Engineer: A tryptophan stands out among the small alanines at this site on the target, a MarR family winged helix-turn-helix transcriptional regulator from Actinomycetes.

The target sequence is: MATAGRDGGGNAALEAWLAVSRPVEEATARIETALSQAHSICLTAYEISDFLAGRHGWTPLSQVCHAVGRSQPRISRLVTQMMDEGLLKRVRDEADGRAFQLRLTRKGRRVYAASSGTLAQLLAQIAAEGTPLSAQLAGVLPAGDRAS

The starting minibinder, with three helices and 93 residues, is: MPVPFFVIRTPLYLALLVEVFERGDDPSPERRRILRELRELRDKMRRLMRALYAAAARGDRRAAARYRREAERENLVARRLVARARSYIERNA

What is the evidence here?

Analyst: All structures and binding effects are computational predictions, not experimental measurements.

Engineer: Take R to E at position 86, in the binder's third helix. The arginine lies against that tryptophan, target W17.

Analyst: Predicted affinity falls sharply, and no reliable bound arrangement emerges. An aromatic face probably suits a long, positive side chain better than a carboxylate.

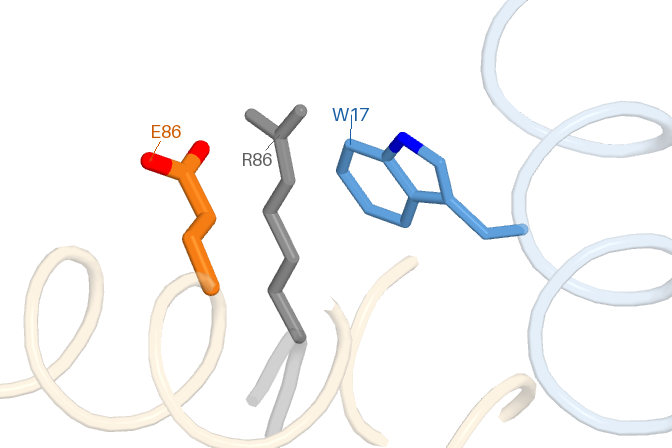
R to E at position 86 beside target W17, with the old side chain gray, the new one orange and target residues blue. Throughout, dashed lines are the polar contacts of just the one model drawn; the text follows the consensus of the predictions, so the two can differ.

Engineer: What about L to D at position 12 with A to V at position 15, in the first helix? The leucine touches target L133, Q136 and L137, and the alanine touches Q136.

Analyst: This variant is expected to be a much weaker binder, and it cannot be placed on the target with confidence. Burying a charge among leucines is a likely cause, though the valine could also contribute.

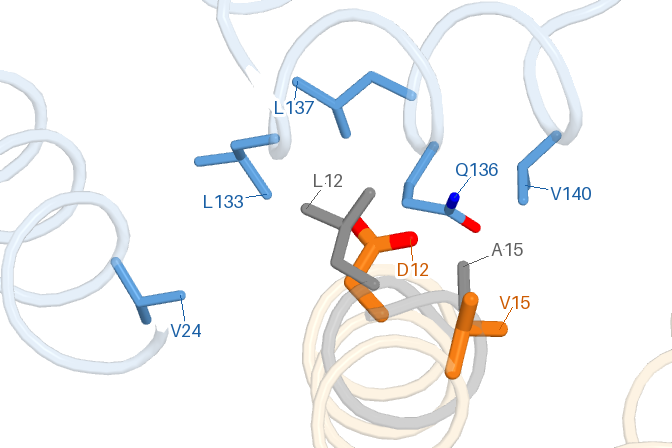
L to D at position 12 and A to V at position 15, near target L133, Q136 and L137.

Engineer: And A to I at position 93, where the binder's tail meets target A12 and A13?

Analyst: Predicted affinity holds steady, so the parent sequence, the best design so far, stays. Isoleucine meets the same alanines, apparently gaining nothing from its bulk.

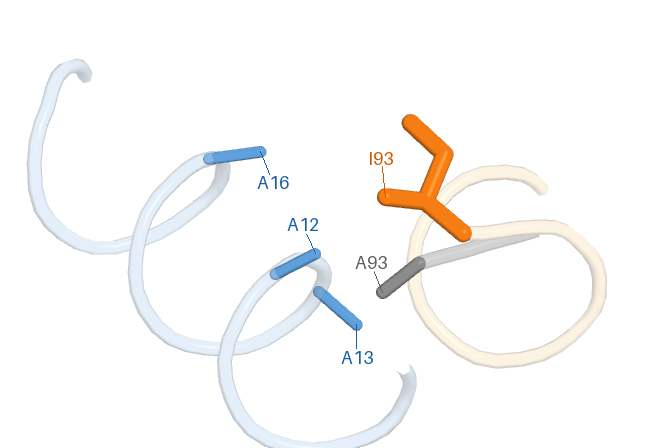
A to I at position 93, near target A12, A13 and A16.

Engineer: L to Q at position 52 changes a second-helix residue with no lasting target contact. What happens?

Analyst: Expected binding is about the same, and leucine stays. Glutamine also makes no lasting contact, which may explain the tolerance.

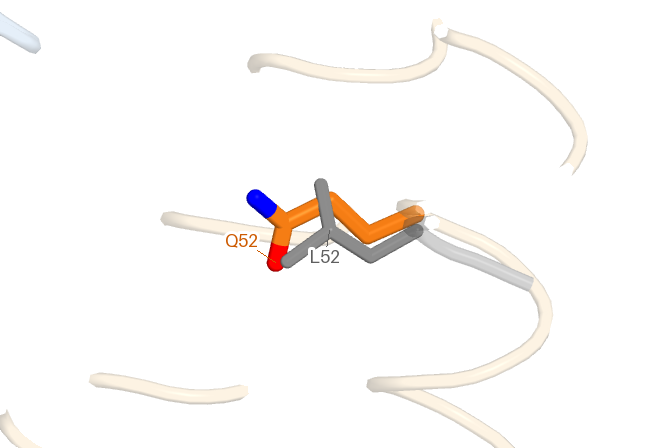
L to Q at position 52, with no target residue near enough to show.

Engineer: How about V to I at position 82? This third-helix valine grazes target W17.

Analyst: Predicted affinity rises, and the variant becomes the parent sequence. Isoleucine still only grazes W17, but binder F5 gains target F51 and A67, and binder I8 gains target L43. The benefit may be indirect, through a shift in how the binder sits.

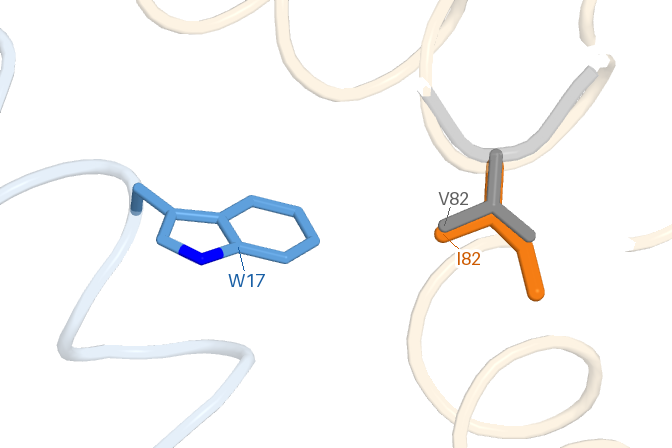
V to I at position 82, beside target W17.

Engineer: Now F to V at position 6 with R to K at position 86. The first-helix phenylalanine has no stable target contact, and the arginine rests on target W17.

Analyst: The pair is expected to give a weaker binder and is dropped. Valine brushes target D50 and A67, while lysine keeps W17. This variant alone cannot say which mutation is responsible.

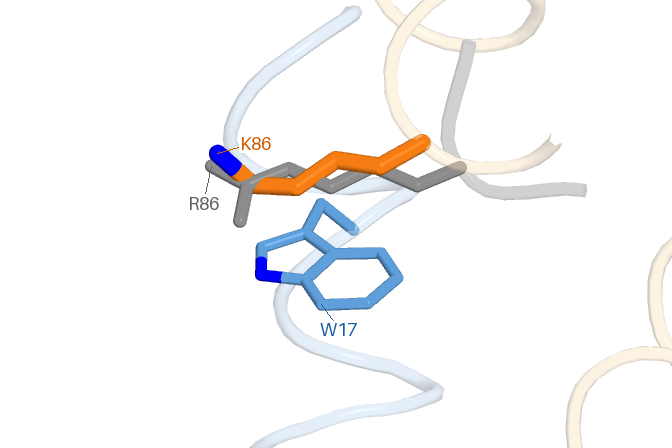
R to K at position 86, beside target W17.

Engineer: Consider I to V at position 8 with Y to Q at position 53. The first-helix isoleucine contacts target L43, Y46 and L119. The second-helix tyrosine lies against target L141 and P142 and hydrogen-bonds to the V140 backbone.

Analyst: Predicted affinity falls, so neither is kept. Valine touches target I31 instead, and glutamine retains only P142. Both side chains shrink, so lost hydrophobic contact at either could account for it.

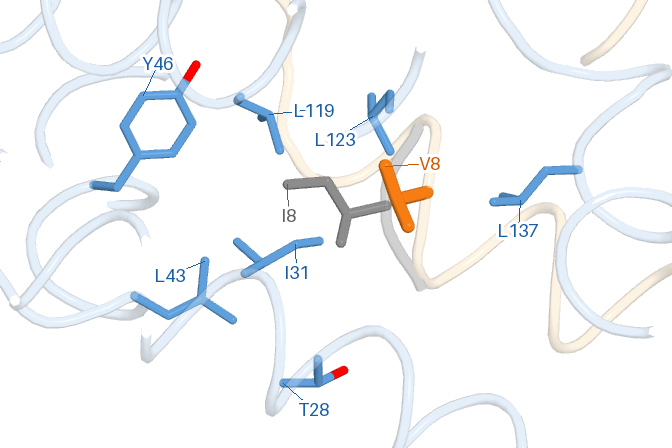
I to V at position 8, among target I31, L43, Y46 and L119.

Engineer: What does P to Q at position 4 do? This proline, in the binder's opening loop, lightly touches target D50.

Analyst: A weaker binder is expected, and proline stays. Glutamine brushes target Y46, and binder V3 loses its backbone hydrogen bonds to target Y46 and S116. Proline's rigidity may help shape the loop.

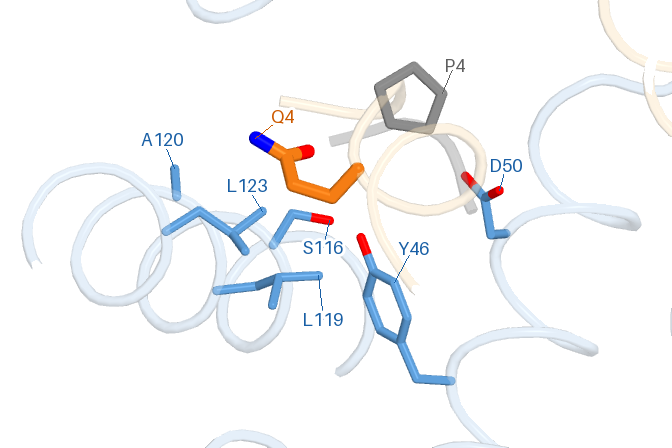
P to Q at position 4, near target Y46, D50 and S116.

Engineer: And F to V at position 6 by itself, where the ring has no stable partner?

Analyst: Predicted affinity falls, so phenylalanine remains. Valine only skims target D50, and binder F5 and V3 lose contacts, suggesting that the ring supports its neighbors. This mutation could suffice to explain the earlier result with lysine.

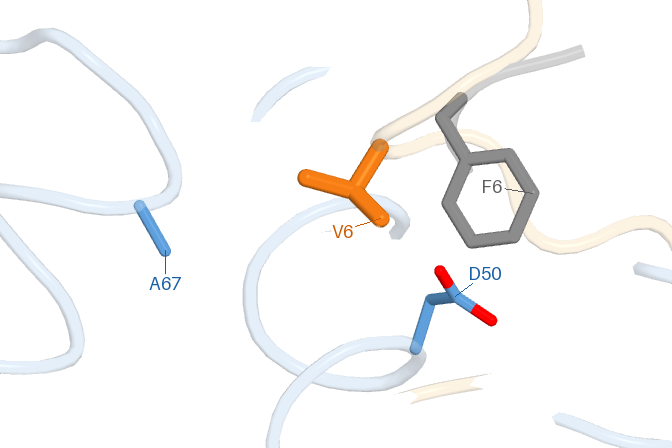
F to V at position 6, near target D50 and A67.

Engineer: Next is V to L at position 3. This loop valine nestles against target L119, A120 and L123, with backbone hydrogen bonds to Y46 and S116.

Analyst: The variant is expected to be a weaker binder and is set aside. Leucine keeps only A120 and the bond to Y46, so its longer side chain probably fits this patch poorly.

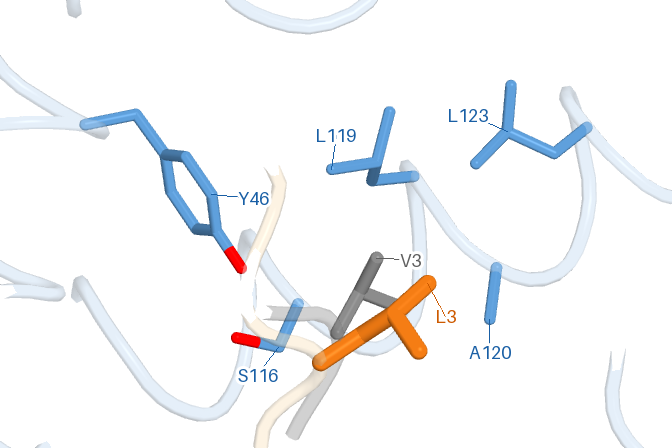
V to L at position 3, near target Y46, S116, L119, A120 and L123.

Engineer: What of Y to F at position 13? The first-helix tyrosine touches target W17, V20, S21 and V24.

Analyst: Predicted affinity falls, and tyrosine is retained. Phenylalanine keeps the hydrophobic partners but loses S21, while binder R9 loses its salt bridge to target E25. The hydroxyl likely suits this patch's polar edge.

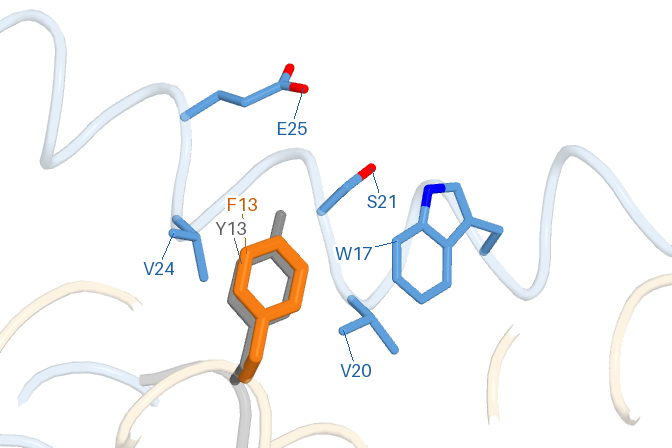
Y to F at position 13, near target W17, V20, S21, V24 and E25.

Engineer: Suppose L to F at position 12 comes with L to F at position 17, also in the first helix. The former contacts target V24, L133 and L137, the latter target V20.

Analyst: Expected binding changes little, and both leucines stay. Binder F12 adds target A27 and I31, and binder F17 adds target W17. Losses elsewhere, including binder I89 leaving W17, may offset these gains.

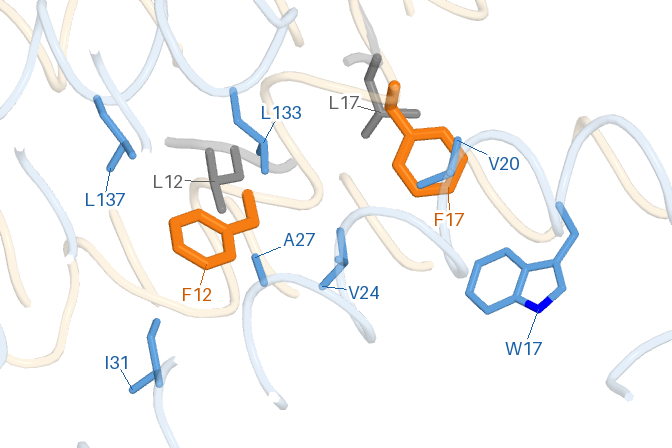
L to F at positions 12 and 17, near target W17, V20, A27, I31 and L133.

Engineer: And I to L at position 89, a third-helix residue against target A16 and W17?

Analyst: Predicted affinity is essentially level, so the parent sequence stands. Leucine keeps only A16, suggesting that contact with W17 from here is dispensable.

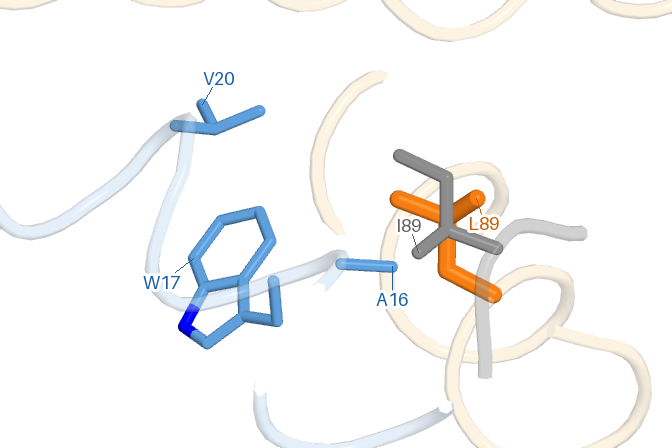
I to L at position 89, near target A16, W17 and V20.

Engineer: How does V to I at position 7 fare? This first-helix valine just reaches target L137 and V140.

Analyst: No real change in binding is predicted, and valine stays. Isoleucine also reaches target L141, but these contacts seem too glancing to matter.

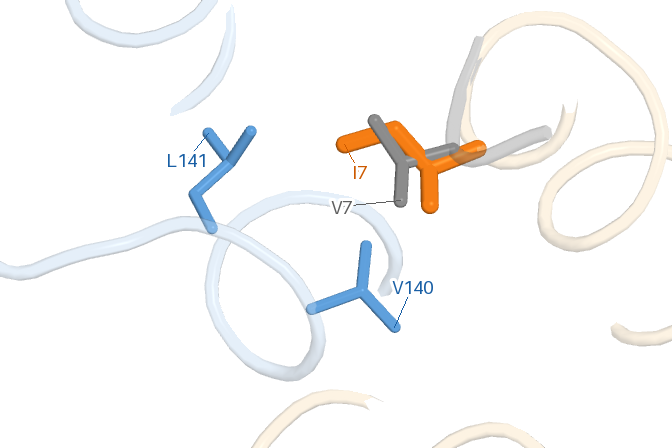
V to I at position 7, near target V140 and L141.

Engineer: Take M to I at position 49 with R to K at position 86. The second-helix methionine meets target V140, and the arginine meets target W17.

Analyst: This is expected to be a stronger binder, and both mutations enter the parent sequence. Each keeps its partner, and binder R50 gains a hydrogen bond to the backbone of target G139. The less flexible isoleucine may seat the helix better, but neither mutation appears alone, so the credit is unresolved.

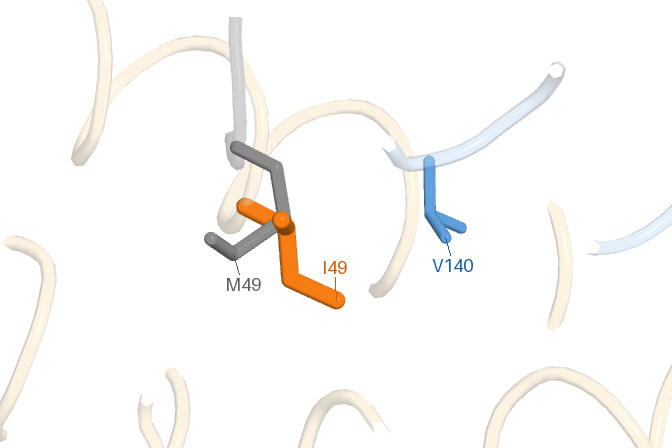
M to I at position 49, beside target V140.

Engineer: What about P to F at position 11? This first-helix proline contacts target V140.

Analyst: Predicted affinity rises, and the mutation is carried forward. Phenylalanine covers target Q136 as well as V140, and removing proline may also steady the helix. The opening loop rearranges too: binder M1 makes backbone hydrogen bonds to target Y112 and S116, while binder V3 loses its own.

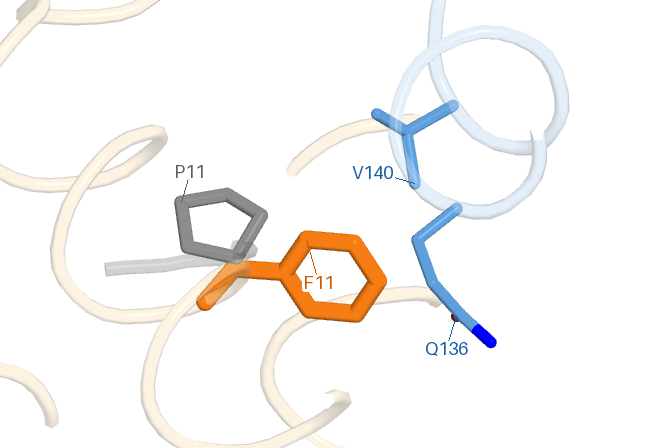
P to F at position 11, near target Q136 and V140.

Engineer: And E to D at position 72, where the third helix touches target F51?

Analyst: Expected affinity hardly moves, and glutamate stays. The shorter aspartate has no lasting partner, so that contact probably contributes little.

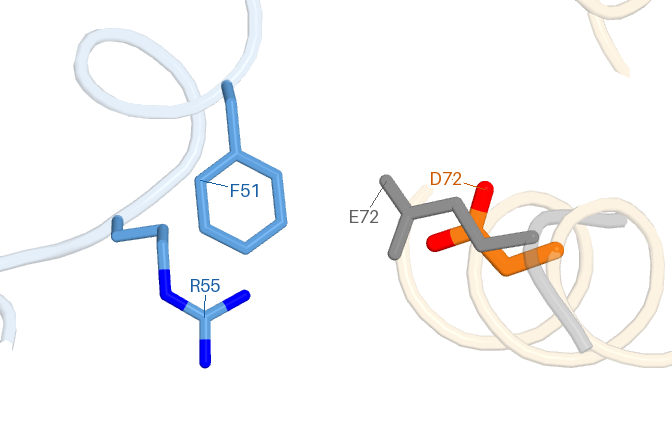
E to D at position 72, near target F51 and R55.

Engineer: What follows from A to Q at position 93? The tail alanine now touches target A13.

Analyst: Predicted binding is much the same, so alanine remains. Glutamine adds target G9, apparently too peripheral a contact to help.

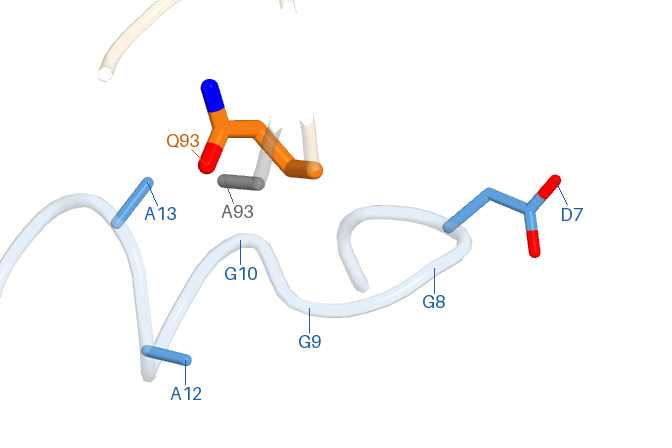
A to Q at position 93, near target G9 and A13.

Engineer: Which design comes out best overall?

Analyst: It carries P to F at position 11, M to I at position 49, V to I at position 82 and R to K at position 86. It is expected to be a far stronger binder than the start, with a confidently modelled interface.

Its sequence is: MPVPFFVIRTFLYLALLVEVFERGDDPSPERRRILRELRELRDKMRRLIRALYAAAARGDRRAAARYRREAERENLVARRLIARAKSYIERNA

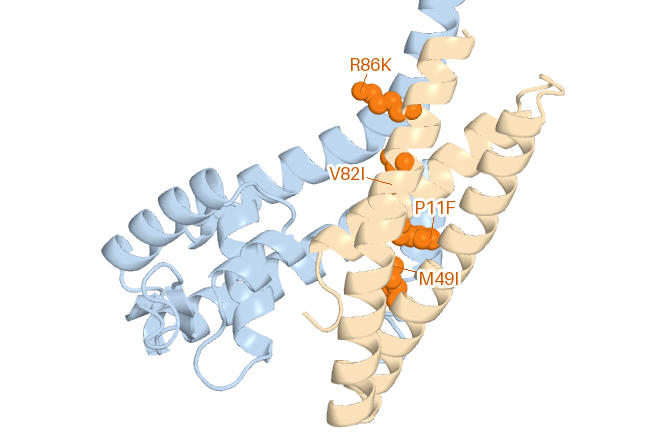
The final complex, with the target pale blue, the binder pale orange and side chains that differ from the start as orange spheres.

Engineer: So what does this target want from a binder?

Analyst: The predictions favor a broad hydrophobic face with polar edges. Around target W17 and V20, that means binder Y13, whose hydroxyl bonds to target E25 in the final model, isoleucine at 82, and a long, positive side chain at 86. Along target L133 to P142, they favor phenylalanine at binder position 11 and, judging from paired mutations, a large hydrophobic residue at 12, isoleucine at 49 and tyrosine at 53. Near the binder's start, they favor keeping V3, P4, F6 and possibly I8.

They argue against an acidic residue at 86, and probably at 12. Extra bulk at 7 or 93 brings no predicted gain, so touching more of the target is not enough by itself.